Designing a nanobody against a YlxP-like protein

Our target was a YlxP-like protein from Halarsenatibacter silvermanii, possibly just one domain of it. The site lay mostly on its beta strands, with neighbouring loops and a little helix.

Target sequence: MRVAAMRMEFFLPGVTSLKEKRMLLQSFKDKVDNDFNVSVSEVENQDLWQRSVIGVASVSSDKNQLEKIFSAIIQRADETHGMELIDRKVNYY

Starting nanobody: QVQLQESGGGLVQAGGSLRLSCKASGITVSSYMMTWYRQAPGKERELVALIIPDGRPLTVDSVKGRFTISRDNVQNTVYLEMNNLKPEDTAVYYCNAIDFDTRVEYWGQGTQVTVSS

The two are predicted to dock like this:
């Protein structure tokens, strides 16, 4: 069993309130949680309007499956309107 | 100074229950990925369960439905509720904390769980 953890940093250029940020992030988090067997949440920058750090964790005995899952999540982030993925880092434990 | 201190281990009969605690000092458990690992004699350390900041818990398939990880942010403590224990659950259980940003990692000293048949 392996743990894969990903740190994703976002810029949200059109957001003008914490409420607006949370609504946009919640939509992304819900889609990721529904489509993949992962835990996903905002782990840093909770008080900033136009920045967010999303953490994702998953577990599997198959590292290739973990890589495919995280690649798909990165693609979903790149396709999400209103959020720009500016950094991401994946670690295996 | 950062410390993770596990407690709640012991001897229990098969089918029984235990709750492990991991009390943290020097870090805030709500800001870390908190993980339980276990190591049986002669085997490699293996993942049991984890919880990330504000995230839902994850457990490995071998303990799914029997073990639950949770966190108490007021007491700065992480728990592992273990139900329907089996002899194969016998191991030293370790608490682990990892910061998503810095990747700094902390380990507890472990607590022994022994499940008799």
């Amino acid at each position: 069993m392996r743990v894969a953890a990903m740190r994703m940093e976002f810029f949200l250029p059109g957001v003008t309130s914490l409420k607006e940020k949370r609504m946009l992030l919640q939509s992304f988090k819900d889609k990721v949680d529904n489509d993949f067997n992962v835990s996903v949440s905002e782990v840093e920058n909770q008080d900033l309007w136009q920045r967010s750090v999303i953490g994702v964790a998953s577990v599997s005995s198959d590292k290739n499956q973990l890589e495919k899952i995280f690649s798909a999540i990165i693609q979903r982030a790149d396709e999400t309107h209103g959020m720009e993925l500016i950094d991401r880092k994946v670690n295996y434990y | 100074q950062v410390q993770l201190q596990e407690s709640g281990g012991g001897l229990v009969q098969a089918g029984g229950s235990l709750r492990l605690s991991c009390k943290a000092s020097g870090i805030t458990v709500s800001s870390y990925m908190m993980t339980w690992y276990r190591q049986a004699p002669g085997k490699e350390r293996e993942l049991v369960a984890l919880i990330i900041p504000d995230g839902r818990p994850l457990t490995v398939d071998s303990v799914k439905g029997r073990f639950t990880i949770s966190r108490d942010n007021v007491q700065n403590t992480v728990y592992l509720e273990m139900n329907n224990l089996k002899p194969e659950d016998t191991a030293v259980y370790y608490c682990n904390a990892i910061d998503f940003d810095t990747r700094v990692e902390y380990w507890g000293q472990g607590t022994q769980v022994t499940v008799s048949s």

Every structure and binding outcome here was computed, and none was measured. Numbering runs sequentially along each chain rather than following an antibody scheme. Substitutions always belong to the binder, and the residues they contact to the target.

At the outset, the binder's CDR2 loop lay along target Val38 to Val43, and CDR3 reached target Ala5, Arg7 and Tyr93. Met33 of CDR1 and Leu47 of the framework met target Val3. Each mutant was built from, and compared with, the best design so far, which we'll call the incumbent.

1. We began with p.Asp54Thr in CDR2 and p.Phe100Trp in CDR3. Asp54 had only grazed target Ser41 and Glu42, while Phe100 rested on Ala5, Met6, Val43 and Gly55. The mutant was a better predicted binder and became the incumbent. Thr54 made two hydrogen bonds to target Ser41, one through backbone, while binder Pro53 lost its own. Trp100 covered target Ala5, Val43 and Gly55, small residues that plausibly left room for a broad ring. Either substitution could have supplied the gain.

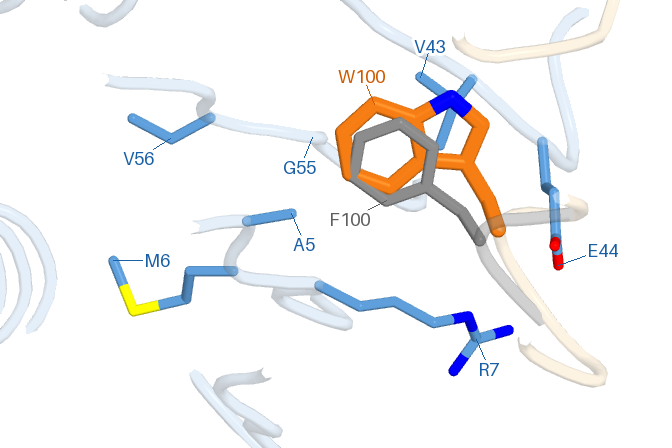
The p.Phe100Trp substitution, old side chain gray and new orange, with target residues including Ala5, Val43 and Gly55 in blue. Here and below, any dashes link polar atoms that lie close in one sampled model; the text goes by what most predictions agree on, which may be fewer bonds.

2. With Thr54 and Trp100 carried forward, next came p.Leu58Met, p.Asp101Ser and p.Glu105Asp. Leu58, in CDR2, had touched target Ser39 and Ser58; in CDR3, Asp101 formed a salt bridge with Arg7, and Glu105 leaned on Tyr93. This mutant scored far below the incumbent. Met58 spread across target Asn37, Val38, Ser39 and Val59, but Ser101 and Asp105 found no lasting partners. The shorter side chains may have lacked reach, though the methionine could also have been responsible.

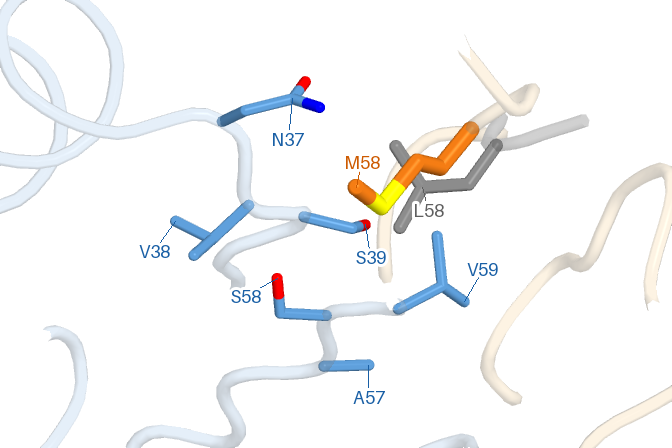
The p.Leu58Met substitution beside target Asn37, Val38, Ser39 and Val59.

3. Here p.Leu58Met was paired with p.Ile98Thr. The leucine had met target Ser39 and Ser58, and the CDR3 isoleucine lay against Tyr93. The result was a much poorer predicted binder, and it could not be placed reliably on the target. Polar threonine might have suited the tyrosine ring less well, but there were no trustworthy contacts to confirm that.

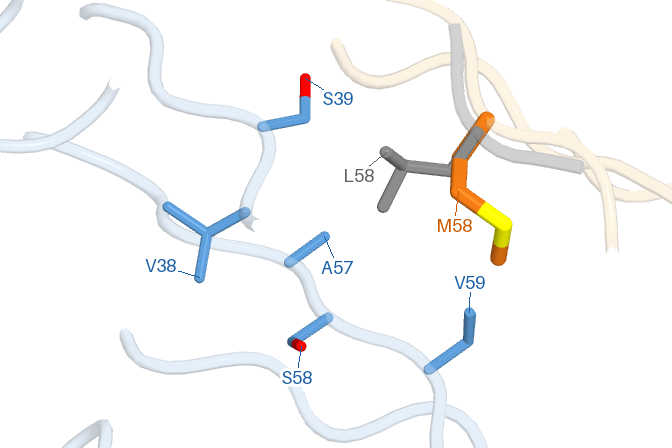
The p.Leu58Met substitution overlaid on the incumbent's pose, near target Ser39 and Ser58.

4. The next mutant combined p.Pro53Lys, p.Leu58Tyr and p.Arg103Lys. Pro53 had rested on target Val43 and Leu58 on the two serines, while Arg103, in CDR3, touched Asn91 near the positive Lys89. It scored far below the incumbent, with no dependable binding arrangement. Lysine at 103 kept the positive charge, and tyrosine added bulk at 58, but the cause stayed unresolved.

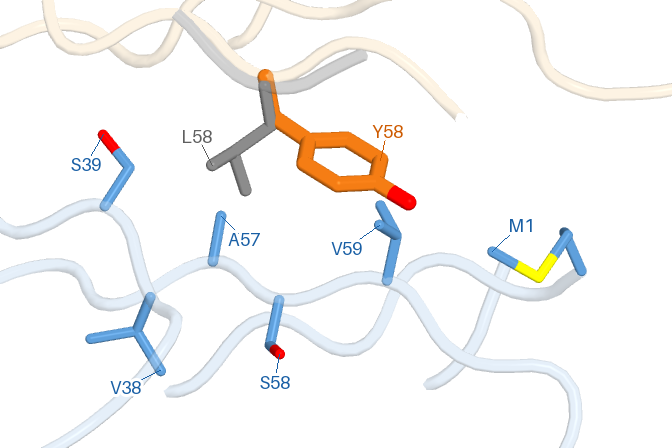
The p.Leu58Tyr substitution overlaid on the incumbent's pose, near target Met1, Ser39 and Val59.

5. Then came p.Ile52Leu, p.Thr54Gly and p.Trp100Leu. Ile52, in CDR2, had lain along target Ser39 to Ser41, Thr54 bonded to Ser41, and Trp100 covered the patch around Ala5. Predicted binding was much poorer. Leu52 kept target Ser39 and Val40, Gly54 lost the hydrogen bonds, and Leu100 touched only Arg7. Losing both the polar anchor and the broad ring probably outweighed the contacts gained elsewhere.

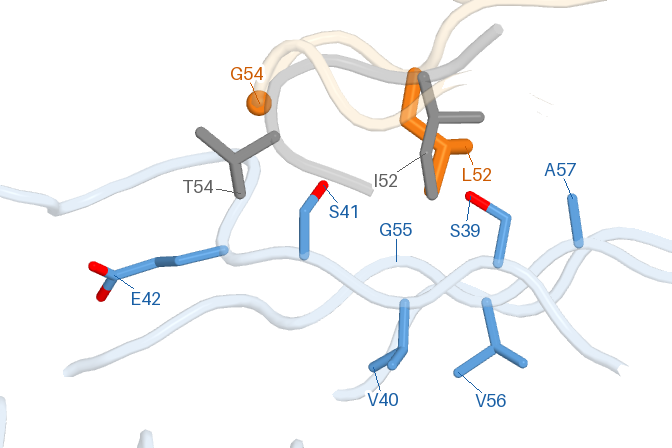
The p.Ile52Leu and p.Thr54Gly substitutions beside target Ser39 to Glu42.

6. Both p.Thr54Asn and p.Arg56Ile fell in CDR2. Thr54 had bonded to target Ser41, while Arg56 made a salt bridge with Asp33 and hydrogen bonds to Val38 and Ser39. The pair scored below the incumbent. Asn54 bonded to the backbone of target Glu42 instead, and Ile56 kept the backbone bond to Ser39 but lost Asp33 and Val38. A hydrocarbon cannot replace arginine's charged, hydrogen-bonding tip, which may explain the decline.

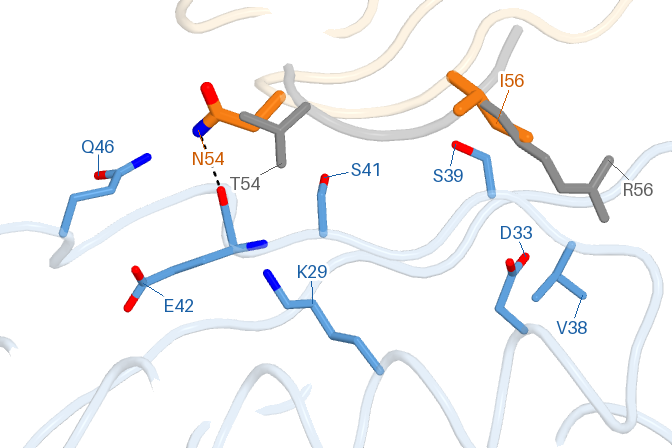
The p.Arg56Ile and p.Thr54Asn substitutions with target Asp33, Ser39, Ser41 and Glu42.

7. With p.Pro53Ile and p.Leu58Phe, two CDR2 side chains grew larger. The proline had contacted target Val43, and the leucine Ser39 and Ser58. This was a far poorer predicted binder, whose position on the target remained uncertain. Extra bulk may have crowded the loop against the strands.

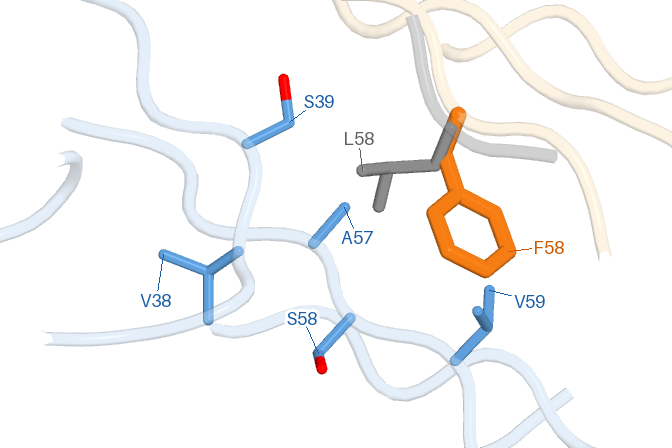
The p.Leu58Phe substitution overlaid on the incumbent's pose, near target Val38, Ser39 and Ser58.

8. Another mutant carried p.Leu58Gln and p.Trp100Tyr. Leu58 had sat against the same serines, and Trp100 against target Ala5, Val43 and Gly55. It scored far below the incumbent and yielded no convincing complex. Both replacements offered less nonpolar surface, a possible reason that could not be checked against contacts.

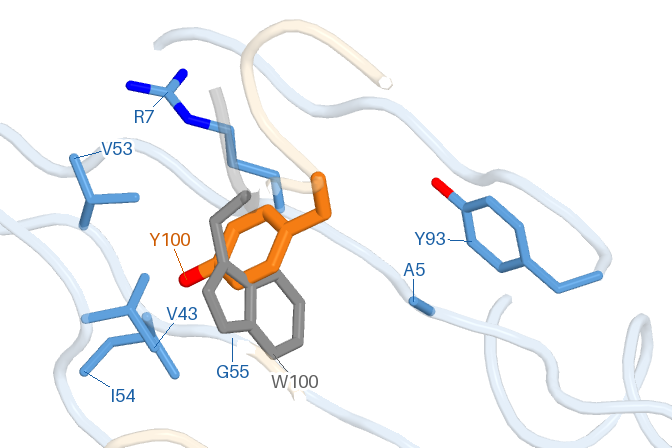
The p.Trp100Tyr substitution overlaid on the incumbent's pose, near target Ala5, Val43 and Gly55.

9. Next were p.Ile52Leu, p.Pro57Thr and p.Trp100Phe. Ile52 had followed target Ser39 to Ser41, Pro57 had no steady partner, and Trp100 covered the Ala5 patch. A much poorer predicted binder emerged, without a reliable placement. Phenylalanine had been accommodated in the starting design, so altered CDR2 shape was a reasonable suspect, though unproven.

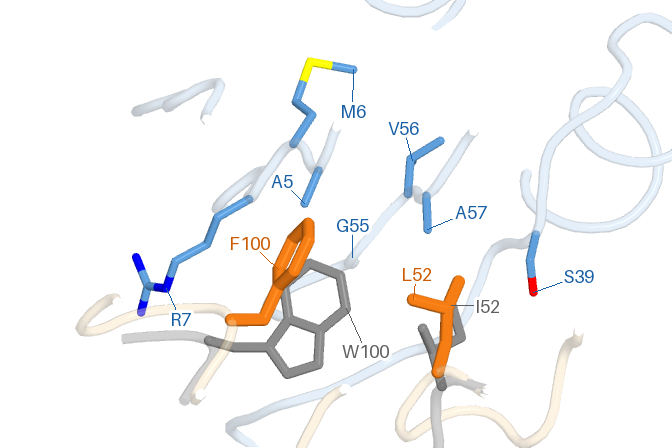
The p.Trp100Phe and p.Ile52Leu substitutions overlaid on the incumbent's pose, near target Ala5, Ser39 and Ala57.

10. We turned to p.Gly55His and p.Asp101Glu. The binder's Gly55 had brushed target Ser39 to Ser41, and Asp101 paired with Arg7 near the negative Glu44. The mutant scored far below the incumbent, and its binding geometry was unsettled. Histidine may have been awkward where glycine let the loop turn tightly, although the longer acid could also have mattered.

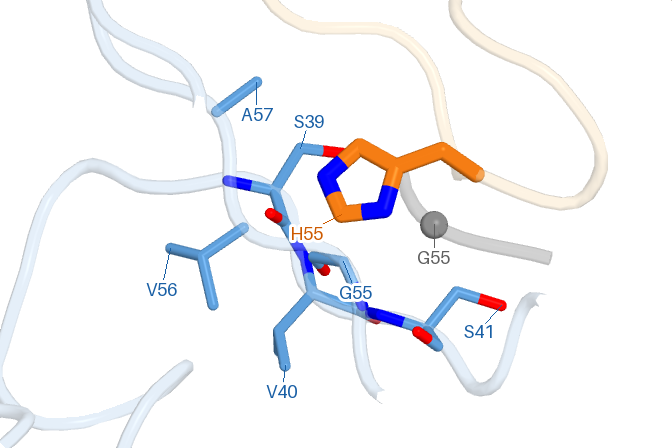
The binder's p.Gly55His substitution beside target Ser39, Val40 and Ser41.

11. The substitutions p.Arg56Asp and p.Ile98Val reversed one charge and trimmed one side chain. Arg56 had engaged target Asp33, Val38 and Ser39, and Ile98 touched Tyr93. Together they made a far poorer predicted binder, with no trustworthy pose. An acid facing target Asp33 would be expected to turn attraction into repulsion, making it the likelier cause.

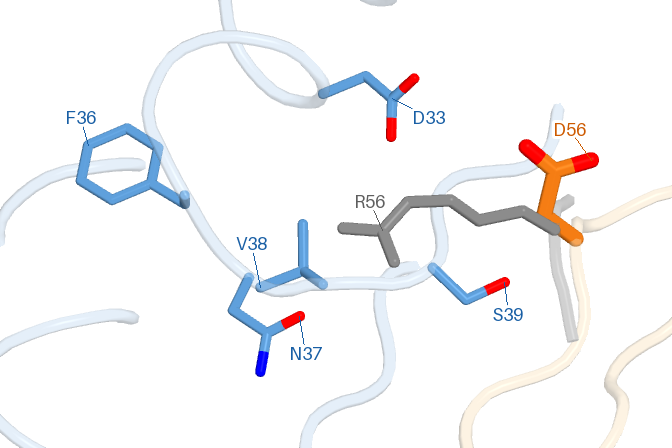
The p.Arg56Asp substitution with target Asp33, Val38 and Ser39.

12. This mutant brought together p.Ile52Thr and p.Asp101Phe. Ile52 had pressed against target Ser39 to Ser41, and Asp101 bridged to Arg7. It scored far below the incumbent, and no clear docking emerged. Reduced nonpolar packing at 52 or a bulky ring among charged target residues might each have contributed.

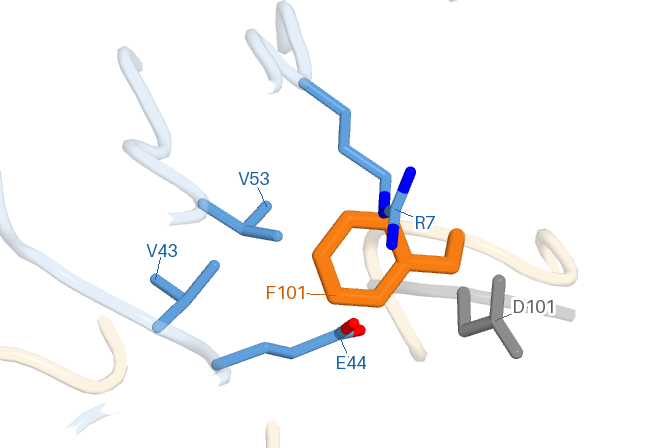
The p.Asp101Phe substitution overlaid on the incumbent's pose, near target Arg7, Val43 and Glu44.

13. Then we had p.Thr54Gly, p.Leu58Gly and p.Asp101Glu. The threonine had bonded to target Ser41, the leucine touched Ser39 and Ser58, and the aspartate paired with Arg7. Predicted binding was far poorer, and the complex was too uncertain to read. Two new glycines removed side chains and may have loosened CDR2, though the glutamate's part was unknown.

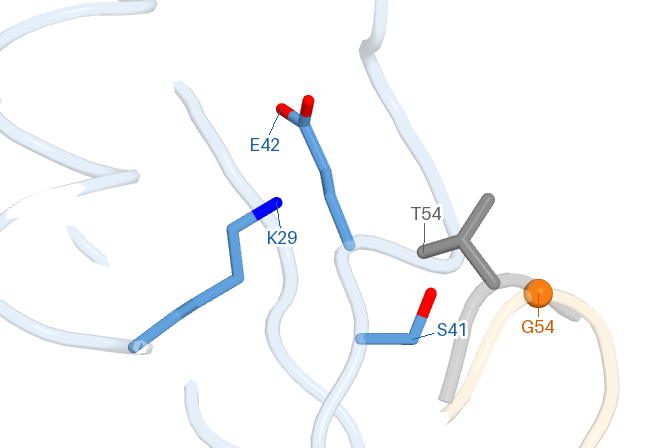
The p.Thr54Gly substitution near target Lys29, Ser41 and Glu42.

14. The following mutant combined p.Pro53Gly, p.Thr54Asn and p.Arg103Met. Pro53 had touched target Val43, Thr54 bonded to Ser41, and Arg103 met Asn91 close to Lys89. It scored above the incumbent and replaced it. Met103 lay against target Ala5, Met6, Arg7, Lys89 and Asn91, adding a backbone hydrogen bond to Tyr93. Asn54 kept the bonds to Ser41, Gly53 made little contact, and binder Ile52 gained target Val56 and Ala57. Neutral methionine probably relieved repulsion while improving packing, and glycine may have let CDR2 resettle, but no substitution was tested alone.

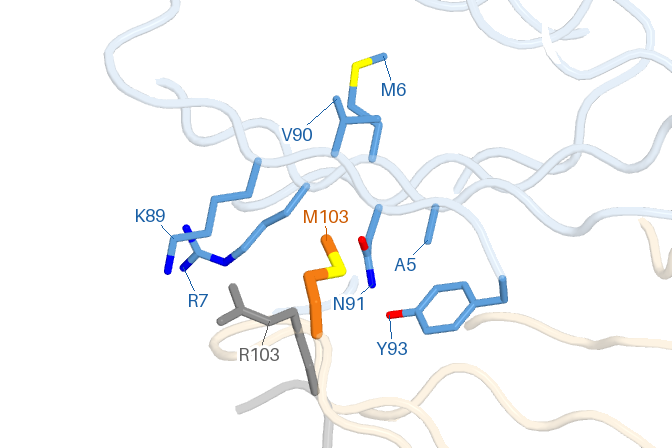
The p.Arg103Met substitution among target Ala5, Arg7, Lys89, Asn91 and Tyr93.

15. Onto that new incumbent went p.Gly55Met, p.Arg56His and p.Trp100Leu. Binder Gly55 had skimmed target Ser39 to Ser41, Arg56 held Asp33, Val38 and Ser39, and Trp100 covered Ala5 to Arg7, Val43 and target Gly55. The mutant was a much poorer predicted binder. Met55 reached target Asp33, Val40 and Ser41, but His56 kept only the backbone bond to Ser39, and Leu100 scarcely met its patch. The added packing apparently could not make up for the lost salt bridge and ring.

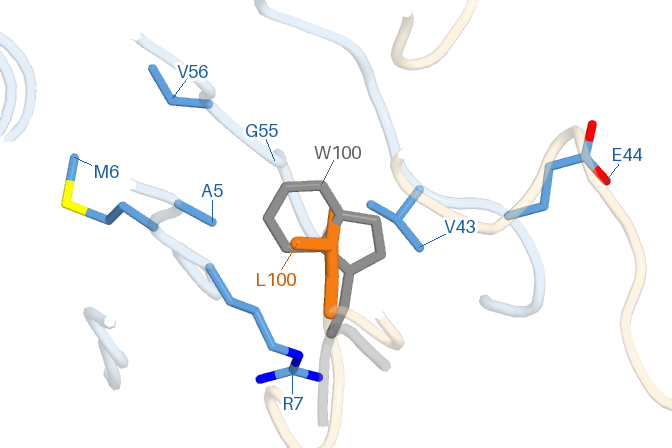
The p.Trp100Leu substitution over target Ala5, Arg7, Val43 and Gly55.

16. Two tyrosines arrived with p.Ile52Tyr and p.Ile98Tyr. Ile52 had nestled against target Ser39 to Ser41, Val56 and Ala57, and Ile98 against Tyr93. This mutant scored far below the incumbent and could not be confidently positioned. The closely surrounded position 52 may have had no room for a ring.

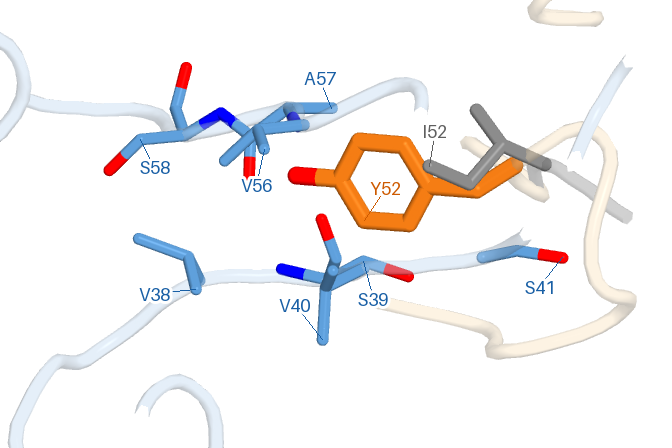
The p.Ile52Tyr substitution overlaid on the incumbent's pose, near target Ser39, Val56 and Ala57.

17. We came to p.Ile98Val and p.Asp101Gln. Ile98 had touched target Tyr93, while Asp101 bridged to Arg7, sat near Glu44 and made a backbone bond to Lys89. The mutant scored about level with the incumbent, which stayed. Val98 still met target Tyr93, and Gln101 kept the Lys89 bond while hydrogen-bonding to Glu44. Replacing repulsion with a hydrogen bond may have offset the lost salt bridge.

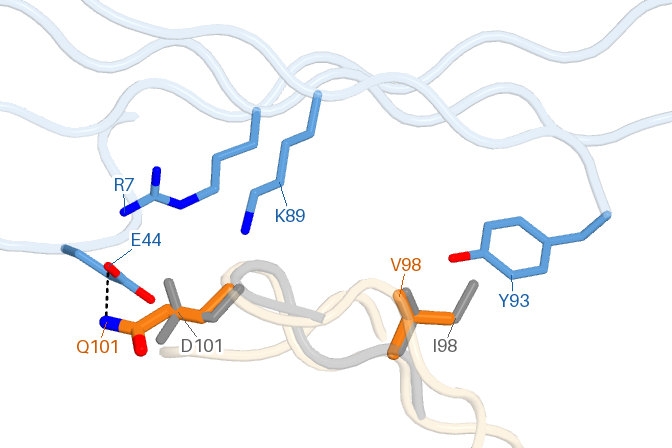
The p.Asp101Gln and p.Ile98Val substitutions with target Arg7, Glu44, Lys89 and Tyr93.

The best design overall was mutant 14, carrying p.Pro53Gly, p.Asp54Asn, p.Phe100Trp and p.Arg103Met relative to the start. It was a far better predicted binder than the starting nanobody, with a confidently modelled interface.

Final sequence: QVQLQESGGGLVQAGGSLRLSCKASGITVSSYMMTWYRQAPGKERELVALIIGNGRPLTVDSVKGRFTISRDNVQNTVYLEMNNLKPEDTAVYYCNAIDWDTMVEYWGQGTQVTVSS

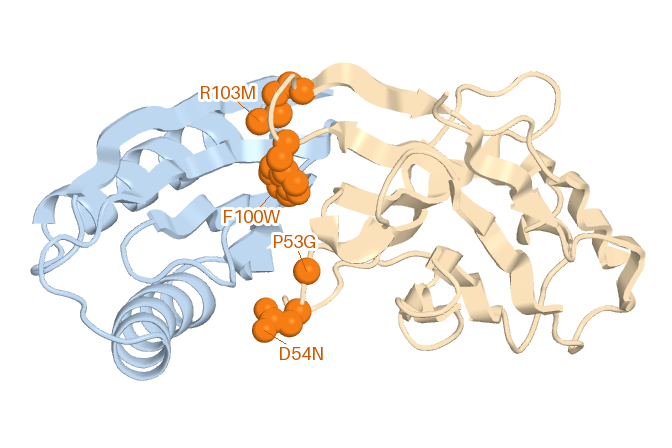
The whole final complex, target pale blue and binder pale orange, with side chains that differ from the start as orange spheres.

So what did this target want? In CDR2, the predictions favored isoleucine at 52 against the strands, a neutral hydrogen-bonding asparagine or threonine at 54 facing target Ser41, arginine at 56 for target Asp33, and leucine at 58. Binder Met33, Leu47 and Leu50 added nonpolar packing around target Val3, Ala57 and Val59.

In CDR3, they favored tryptophan at 100 over the target's small side chains, neutral methionine at 103 beside target Lys89, and a branched aliphatic residue at 98 against target Tyr93. Position 101 accepted aspartate or, alongside Val98, glutamine, so its salt bridge appeared replaceable.

The predictions argued against removing binder Arg56, shrinking Trp100, replacing Ile52 or Leu58, or putting large side chains at 53 and 55. Because every mutant changed several residues, those cautions apply most firmly to the combinations tried.